Scientist: The target is Immunity protein 30 domain-containing protein, from Lactococcus hodotermopsidis.

Target sequence: MVSNMGKLLEEIKHSLENERDFNKTVNILKPLDEEVLREALICLAIDSQNMNYYFLILQLIQENETWTHHLTASRLLSVSLVSFEGAENIALNHLRRAIELDNDNVELKL

Starting minibinder: MSIQLLSSSYDDDKKTPTLKMLIDGNEFTMIPKPEQLGFDVENIKKFRATLENGTLTFEFELEDGSIEKDSRKIA

This is the structural model for those sequences.
């Protein structure tokens, strides 16, 4: 388990921070379960303080806007990247959007 | 989700970038530390951000006058 998550974190960090290949990094993230995605982005952003981890989840939202991606974005800003001014206000906006999307899902009753 | 970049600025004396974003119709001001923009900023004289066709581009003018760019698609 540790080696699997550690390998994933190293792959994401290398692709984003060393290779500076945003598109490749997005492709690494897309197939991940949300729980794994959230843990990985939060951990990496804590370590590096690099705002590109927030921009990564924005691209995922743009491609597939889900309440869980918005929650991940909110947590990323409020936990990992809270040190920049403005982060908490944007995190609240993502949380509000997540609630709206979750409520719409319940109303559709699939 | 709609995202627009309303403005960007950089205070070279304080090494402080400022980004104003419009997200889903709401205005937000972001003041990151330079290192949070994902580039080595020790030699940055100027910073500019643009968002065009969903691509956010950061431009860094170095003290020697050279330009470094970094782009990512976010919309």
């Amino acid at each position: 388990m540790v080696s699997n998550m550690g390998k994933l974190l190293e792959e994401i960090k290398h692709s984003l921070e060393n290779e500076r290949d945003f598109n490749k990094t997005v492709n690494i993230l897309k197939p991940l379960d949300e729980e794994v995605l959230r843990e990985a982005l939060i951990c990496l952003a804590i370590d590096s303080q690099n705002m590109n981890y927030y921009f990564l989840i924005l691209q995922l939202i743009q491609e597939n806007e889900t309440w869980t991606h918005h929650l991940t974005a909110s947590r990323l800003l409020s936990v990992s990247l809270v040190s920049f001014e403005g982060a908490e206000n944007i995190a609240l906006n993502h949380l509000r959007r997540a609630i709206e999307l979750d409520n719409d899902n319940v109303e559709l009753k699939l | 989700m709609s995202i627009q970049l309303l403005s960007s600025s950089y205070d070279d004396d304080k090494k402080t970038p400022t980004l104003k974003m419009l997200i889903d119709g709401n205005e937000f001001t972001m003041i990151p530390k330079p290192e949070q923009l994902g580039f080595d900023v020790e030699n940055i004289k100027k910073f500019r951000a643009t968002l065009e066709n969903g691509t956010l581009t950061f431009e860094f003018e170095l003290e020697d006058g050279s330009i470094e760019k970094d782009s990512r698609k976010i919309a």

Colleague: All structures and outcomes here are computed, not measured, and may not reflect real binding.

Scientist: Does D to N at binder position 70 hurt or help binding?

Colleague: It is predicted to hurt badly. D70, on the binder's sixth strand, forms a salt bridge with target R20, whereas N70 finds no steady partner. Asparagine is similar in size but neutral, so the lost charge probably matters. The starting design remains the template, our best so far.

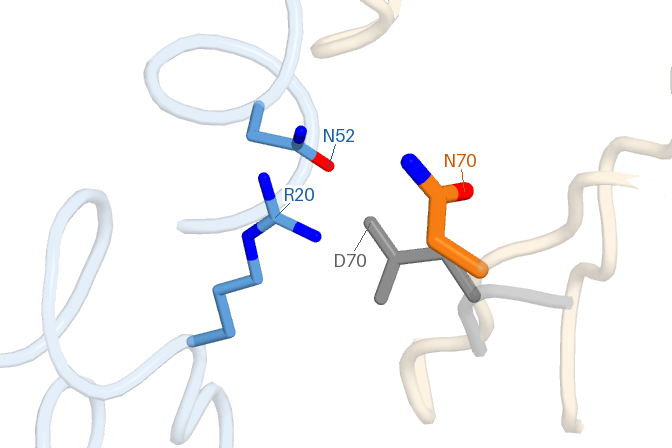
D to N at position 70 near target R20 and N52, with the old side chain gray, the new one orange and target residues blue. Throughout, dashed lines are the polar contacts of just the one model drawn; the text counts only contacts that most of the models share.

Scientist: What is the expected effect of F to N at position 28 with M to F at position 30?

Colleague: Essentially none, so the template stays. On the binder's third strand, F28 lies against target N89, I90 and N93, while the smaller N28 keeps only I90. F30 covers the same hydrophobic patch as methionine: target M51, F84 and I90. The substitutions could be individually neutral or could offset each other.

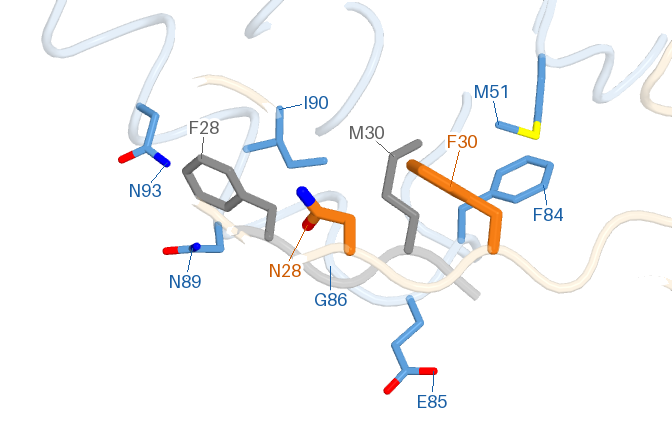
F to N at position 28 and M to F at position 30, with target M51, F84, N89, I90 and N93.

Scientist: Does L to R at position 37 with F to N at position 58 compromise binding?

Colleague: Yes, severely in the prediction, and both are dropped. The binder's loop residue L37 grazes target M51 and N52, and its F58, on the fifth strand, rests on target F55. The variant cannot be placed reliably. Replacing two hydrophobic side chains with polar ones might disturb either the interface or the binder's fold.

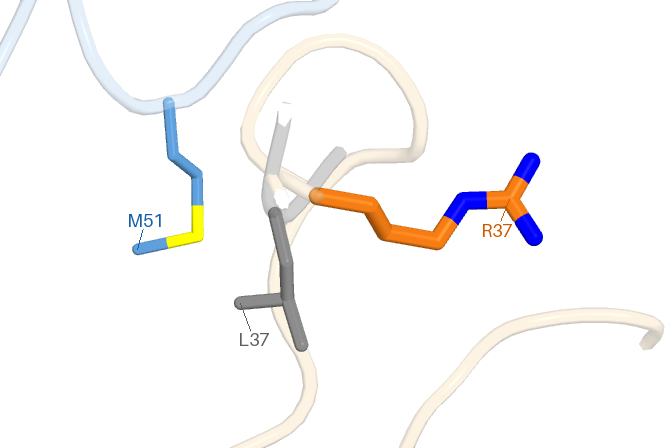
L to R at position 37 near target M51, with the variant laid onto the template's pose.

Scientist: Is Q to E at position 4 predicted to improve on the template?

Colleague: Yes, and it becomes the new template. Neither side chain at this first-strand position steadily touches the target, and binder I74 actually loses its contact with target L58. The contacts don't explain the gain.

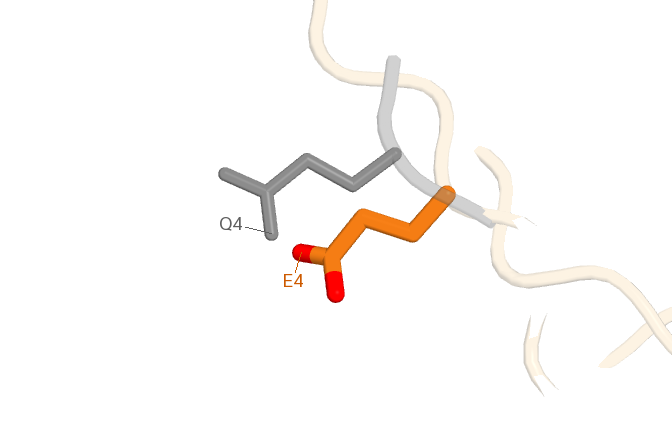
Q to E at position 4, with no target residue close enough to be drawn.

Scientist: Does Q to E at position 36 with R to M at position 72 help or hurt?

Colleague: Predicted binding suffers greatly, so neither is kept. The binder's loop residue Q36 hydrogen-bonds backbone to backbone with target M51 and touches target F84. Its R72, on the sixth strand, leans on target F22 and F55 and hydrogen-bonds to N52. The variant has no dependable pose. A new charge beside a hydrophobic patch may be costly, but I can't separate the two effects.

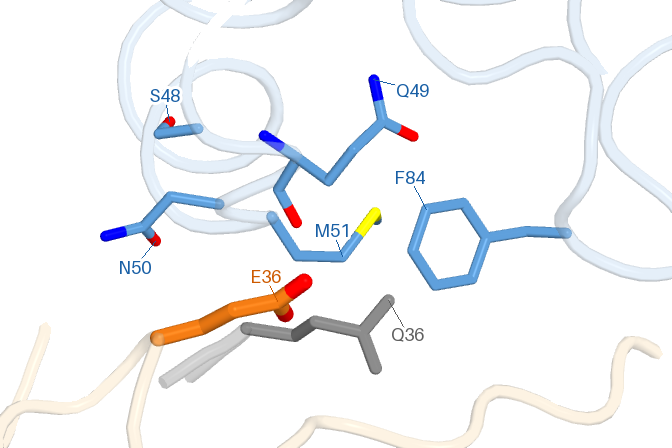
Q to E at position 36 near target Q49, M51 and F84, with the variant laid onto the template's pose.

Scientist: What should we expect from R to V at position 72 alone?

Colleague: Much weaker predicted binding, and the template stands. Valine still touches target F22 and F55 but cannot hydrogen-bond to N52. Farther away, binder D24 loses its hydrogen bond to target N93, and binder F28 and M30 leave target F84. In this template, the substitution seems to unsettle more than its own site.

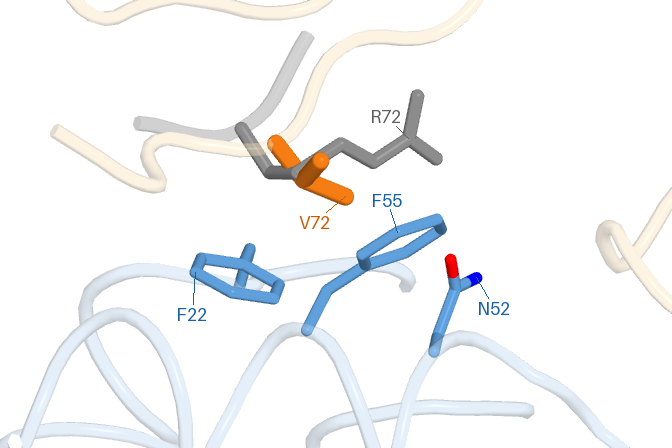
R to V at position 72, with target F22, N52 and F55.

Scientist: Is binding compromised by P to I at position 17 with F to L at position 28?

Colleague: No, it is predicted to strengthen, and both enter the template. Position 17, on the binder's second strand, has no steady target contact either way. Binder F28, by now against target M51, F84 and I90, gives way to a leucine against A87 and I90. Leucine may fit that surface better, or isoleucine may suit a strand better than proline; this round cannot say which.

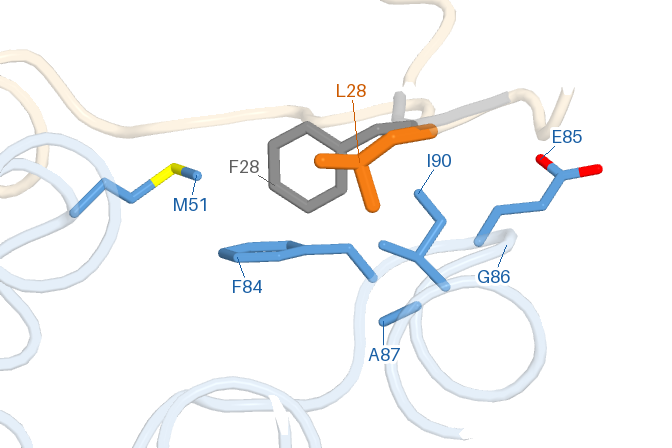
F to L at position 28, with target M51, F84, A87 and I90.

Scientist: Is R to G at position 72 with K to L at position 73 a predicted improvement?

Colleague: No, a large step backward, and it is discarded. Binder L73 settles against target L58 and Q59, where lysine only brushed Q59 and Q62. But G72 gives up arginine's packing with target F22 and hydrogen bond to N52, and binder I74 leaves target F55. Glycine, with no side chain, may also loosen the strand.

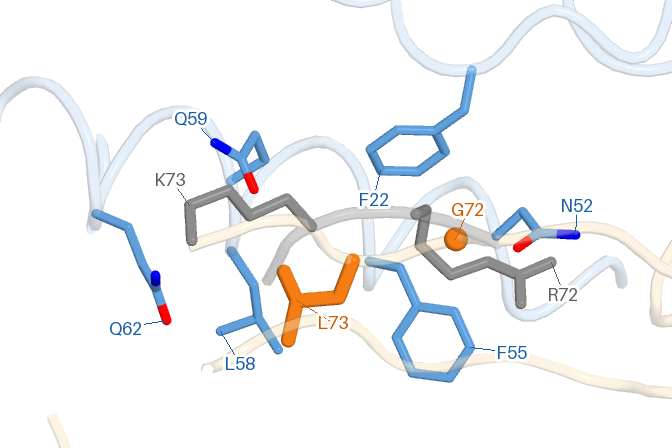
R to G at position 72 and K to L at position 73, with target F22, N52, L58 and Q59.

Scientist: Does M to N at position 1 with G to H at position 38 hurt or help?

Colleague: It hurts predicted binding greatly, so the template holds. Binder M1 rests on target H94, while asparagine merely grazes E65. In the binder's loop, H38 reaches target L16, R20 and F22 and hydrogen-bonds to the L16 backbone, far more than glycine does. Yet binder D70 loses its salt bridge to R20, which may outweigh those gains.

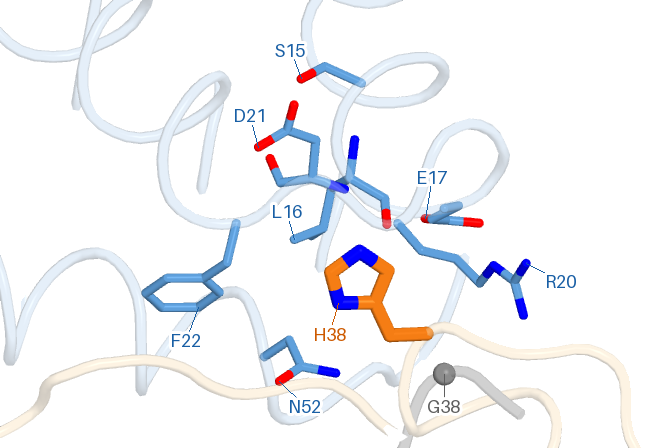
G to H at position 38, with target L16, R20 and F22.

Scientist: What effect is expected from L to N at position 28 with D to Q at position 70?

Colleague: Diminished binding is expected, and neither carries forward. Binder N28 hydrogen-bonds to target N89 and keeps I90, but loses A87. Neutral Q70 hardly reaches target R20. Since an earlier pair containing N28 was tolerated, I suspect the missing salt bridge, though the template has changed since then.

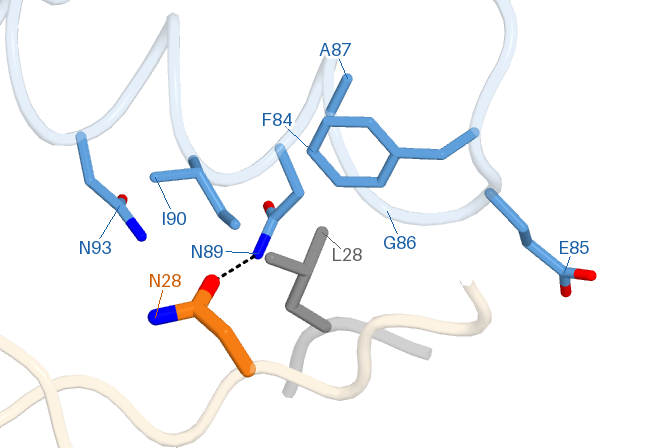
L to N at position 28, with target A87, N89 and I90.

Scientist: Does E to M at position 35 with G to Y at position 38 compromise binding?

Colleague: Yes, heavily in the prediction, so both are set aside. Binder M35 gains a backbone hydrogen bond to target N50, which glutamate only skims, and Y38 lies against target R20. However, binder Q36 loses its backbone bond to target M51, and the D70 salt bridge breaks again. Both rings tried at 38 accompany that break, suggesting that bulk there interferes.

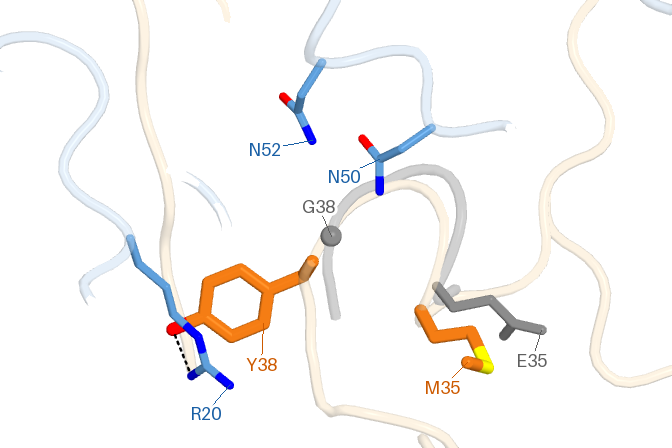
E to M at position 35 and G to Y at position 38, with target R20, N50 and N52.

Scientist: Would L to E at position 28 with L to K at position 37 improve on the template?

Colleague: No, it is predicted to be far worse, and is not kept. Binder E28 touches target N89 and I90 instead of A87 and I90. Binder K37 loses leucine's backbone hydrogen bond to target N52 and only brushes S48 and Q49. The pose shifts, and binder T29 loses its backbone pairing with target E85. Charges probably suit these partly hydrophobic surroundings poorly.

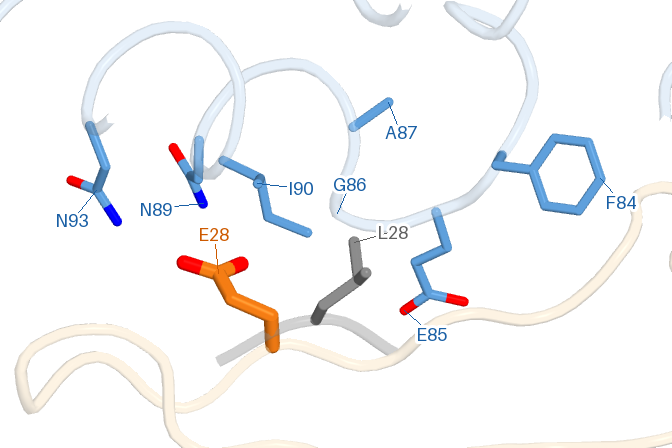
L to E at position 28, with target E85, A87, N89 and I90.

Scientist: Does M to Y at position 21 with F to Q at position 39 help or hurt?

Colleague: Predicted binding falls sharply, so the template is unchanged. On the binder's second strand, tyrosine meets target F55 just as methionine does. In the loop, binder Q39 hydrogen-bonds to target R20 where phenylalanine lay against it, and binder N26 leaves target I90. These modest changes don't readily explain so large a loss.

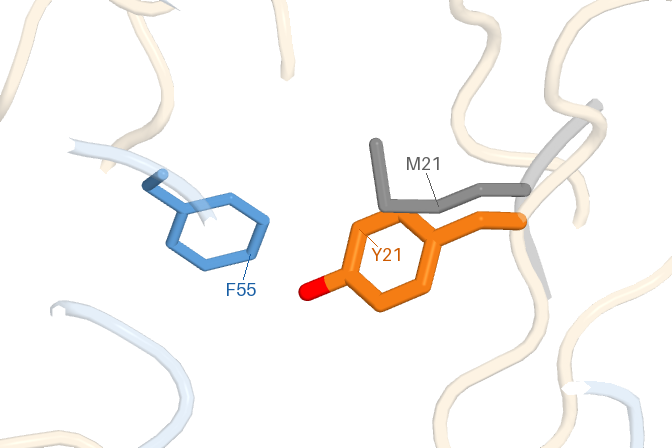
M to Y at position 21, with target F55.

Scientist: What is the expected effect of E to S at position 35?

Colleague: No real change is expected, and the template keeps E35. Both side chains only skim target N50, although binder R72 regains contact with target F55. This loop position appears to need neither glutamate's length nor its charge.

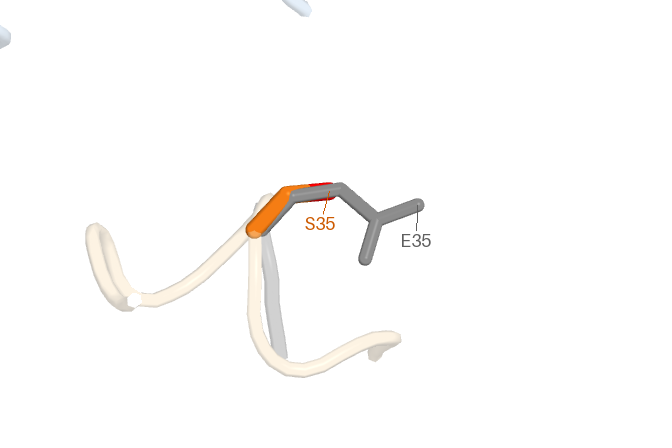
E to S at position 35, with no target residue close enough to be drawn.

Scientist: Is binding compromised by I to F at position 23 with S to N at position 71?

Colleague: Yes, it is predicted to weaken, and both are left out. Binder I23, on the second strand, nestles against target Y54 and I90, whereas phenylalanine only grazes Y54, L58 and N93. Binder M21 and L28 also lose target F55 and A87, respectively. Position 71 just brushes target F22 either way, so a poorly fitting ring is the likelier cause.

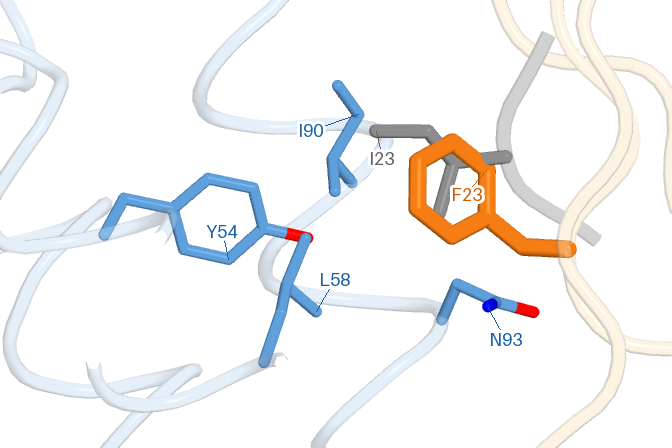
I to F at position 23, with target Y54, L58, I90 and N93.

Scientist: Is P to G at position 32 with R to V at position 72 a predicted improvement?

Colleague: Yes, and both join the template. Binder G32, on the third strand, grazes target M51, where proline has no steady contact. V72 keeps target F22 and adds Q59, without arginine's bond to N52. Binder I17, L19 and L28 gain contacts with target M51, F55 and Y54, respectively. Valine alone fared badly earlier, so its effect seems to depend on context: perhaps G32, or the intervening I17 and L28, lets the binder sit differently.

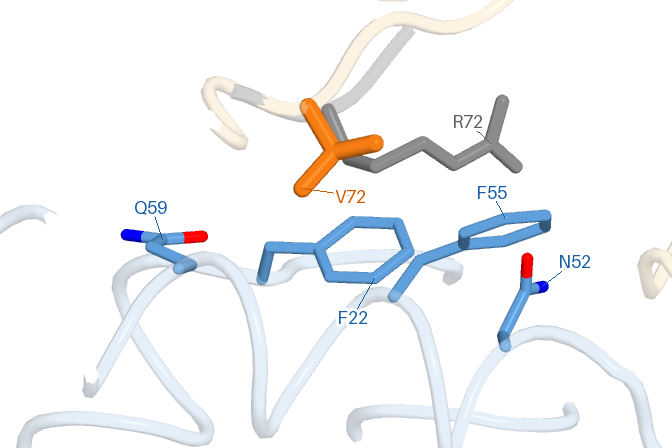
R to V at position 72, with target F22, N52, F55 and Q59.

Scientist: Which design is best overall?

Colleague: That last template, predicted to bind far better than the start, with a confidently modelled interface. It carries E4, I17, L28, G32 and V72.

Final sequence: MSIELLSSSYDDDKKTITLKMLIDGNELTMIGKPEQLGFDVENIKKFRATLENGTLTFEFELEDGSIEKDSVKIA

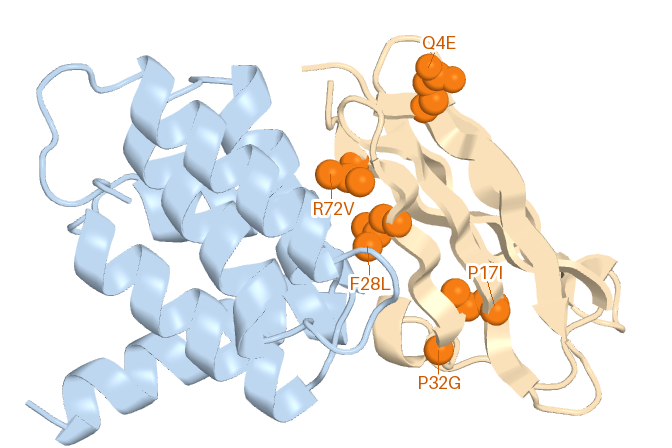
The final complex, with the target pale blue, the binder pale orange and side chains that differ from the start as orange spheres.

Scientist: What does this target want from a binder?

Colleague: The predictions favor broad hydrophobic coverage. Binder L19, M21, M30, L56, F58 and I74 gather around target F55, while I17, M30 and L37 cover target M51. Aliphatic side chains at binder positions 23 and 28 suit target I90, and M1 and I3 cover target L58.

They also favor a negative charge at binder position 70 for target R20, with glycine at 38 and phenylalanine at 39 nearby. Backbone hydrogen bonds from binder T29, Q36 and L37 to target E85, M51 and N52 appear worth preserving. Position 35 tolerates serine, while valine at 72 is favored only in the final context.

The clearest thing to avoid is neutralizing D70. Rings at 23 or 38, new charges at 28, 36 or 37, and glycine at 72 also look unfavorable, though each appears only alongside another substitution.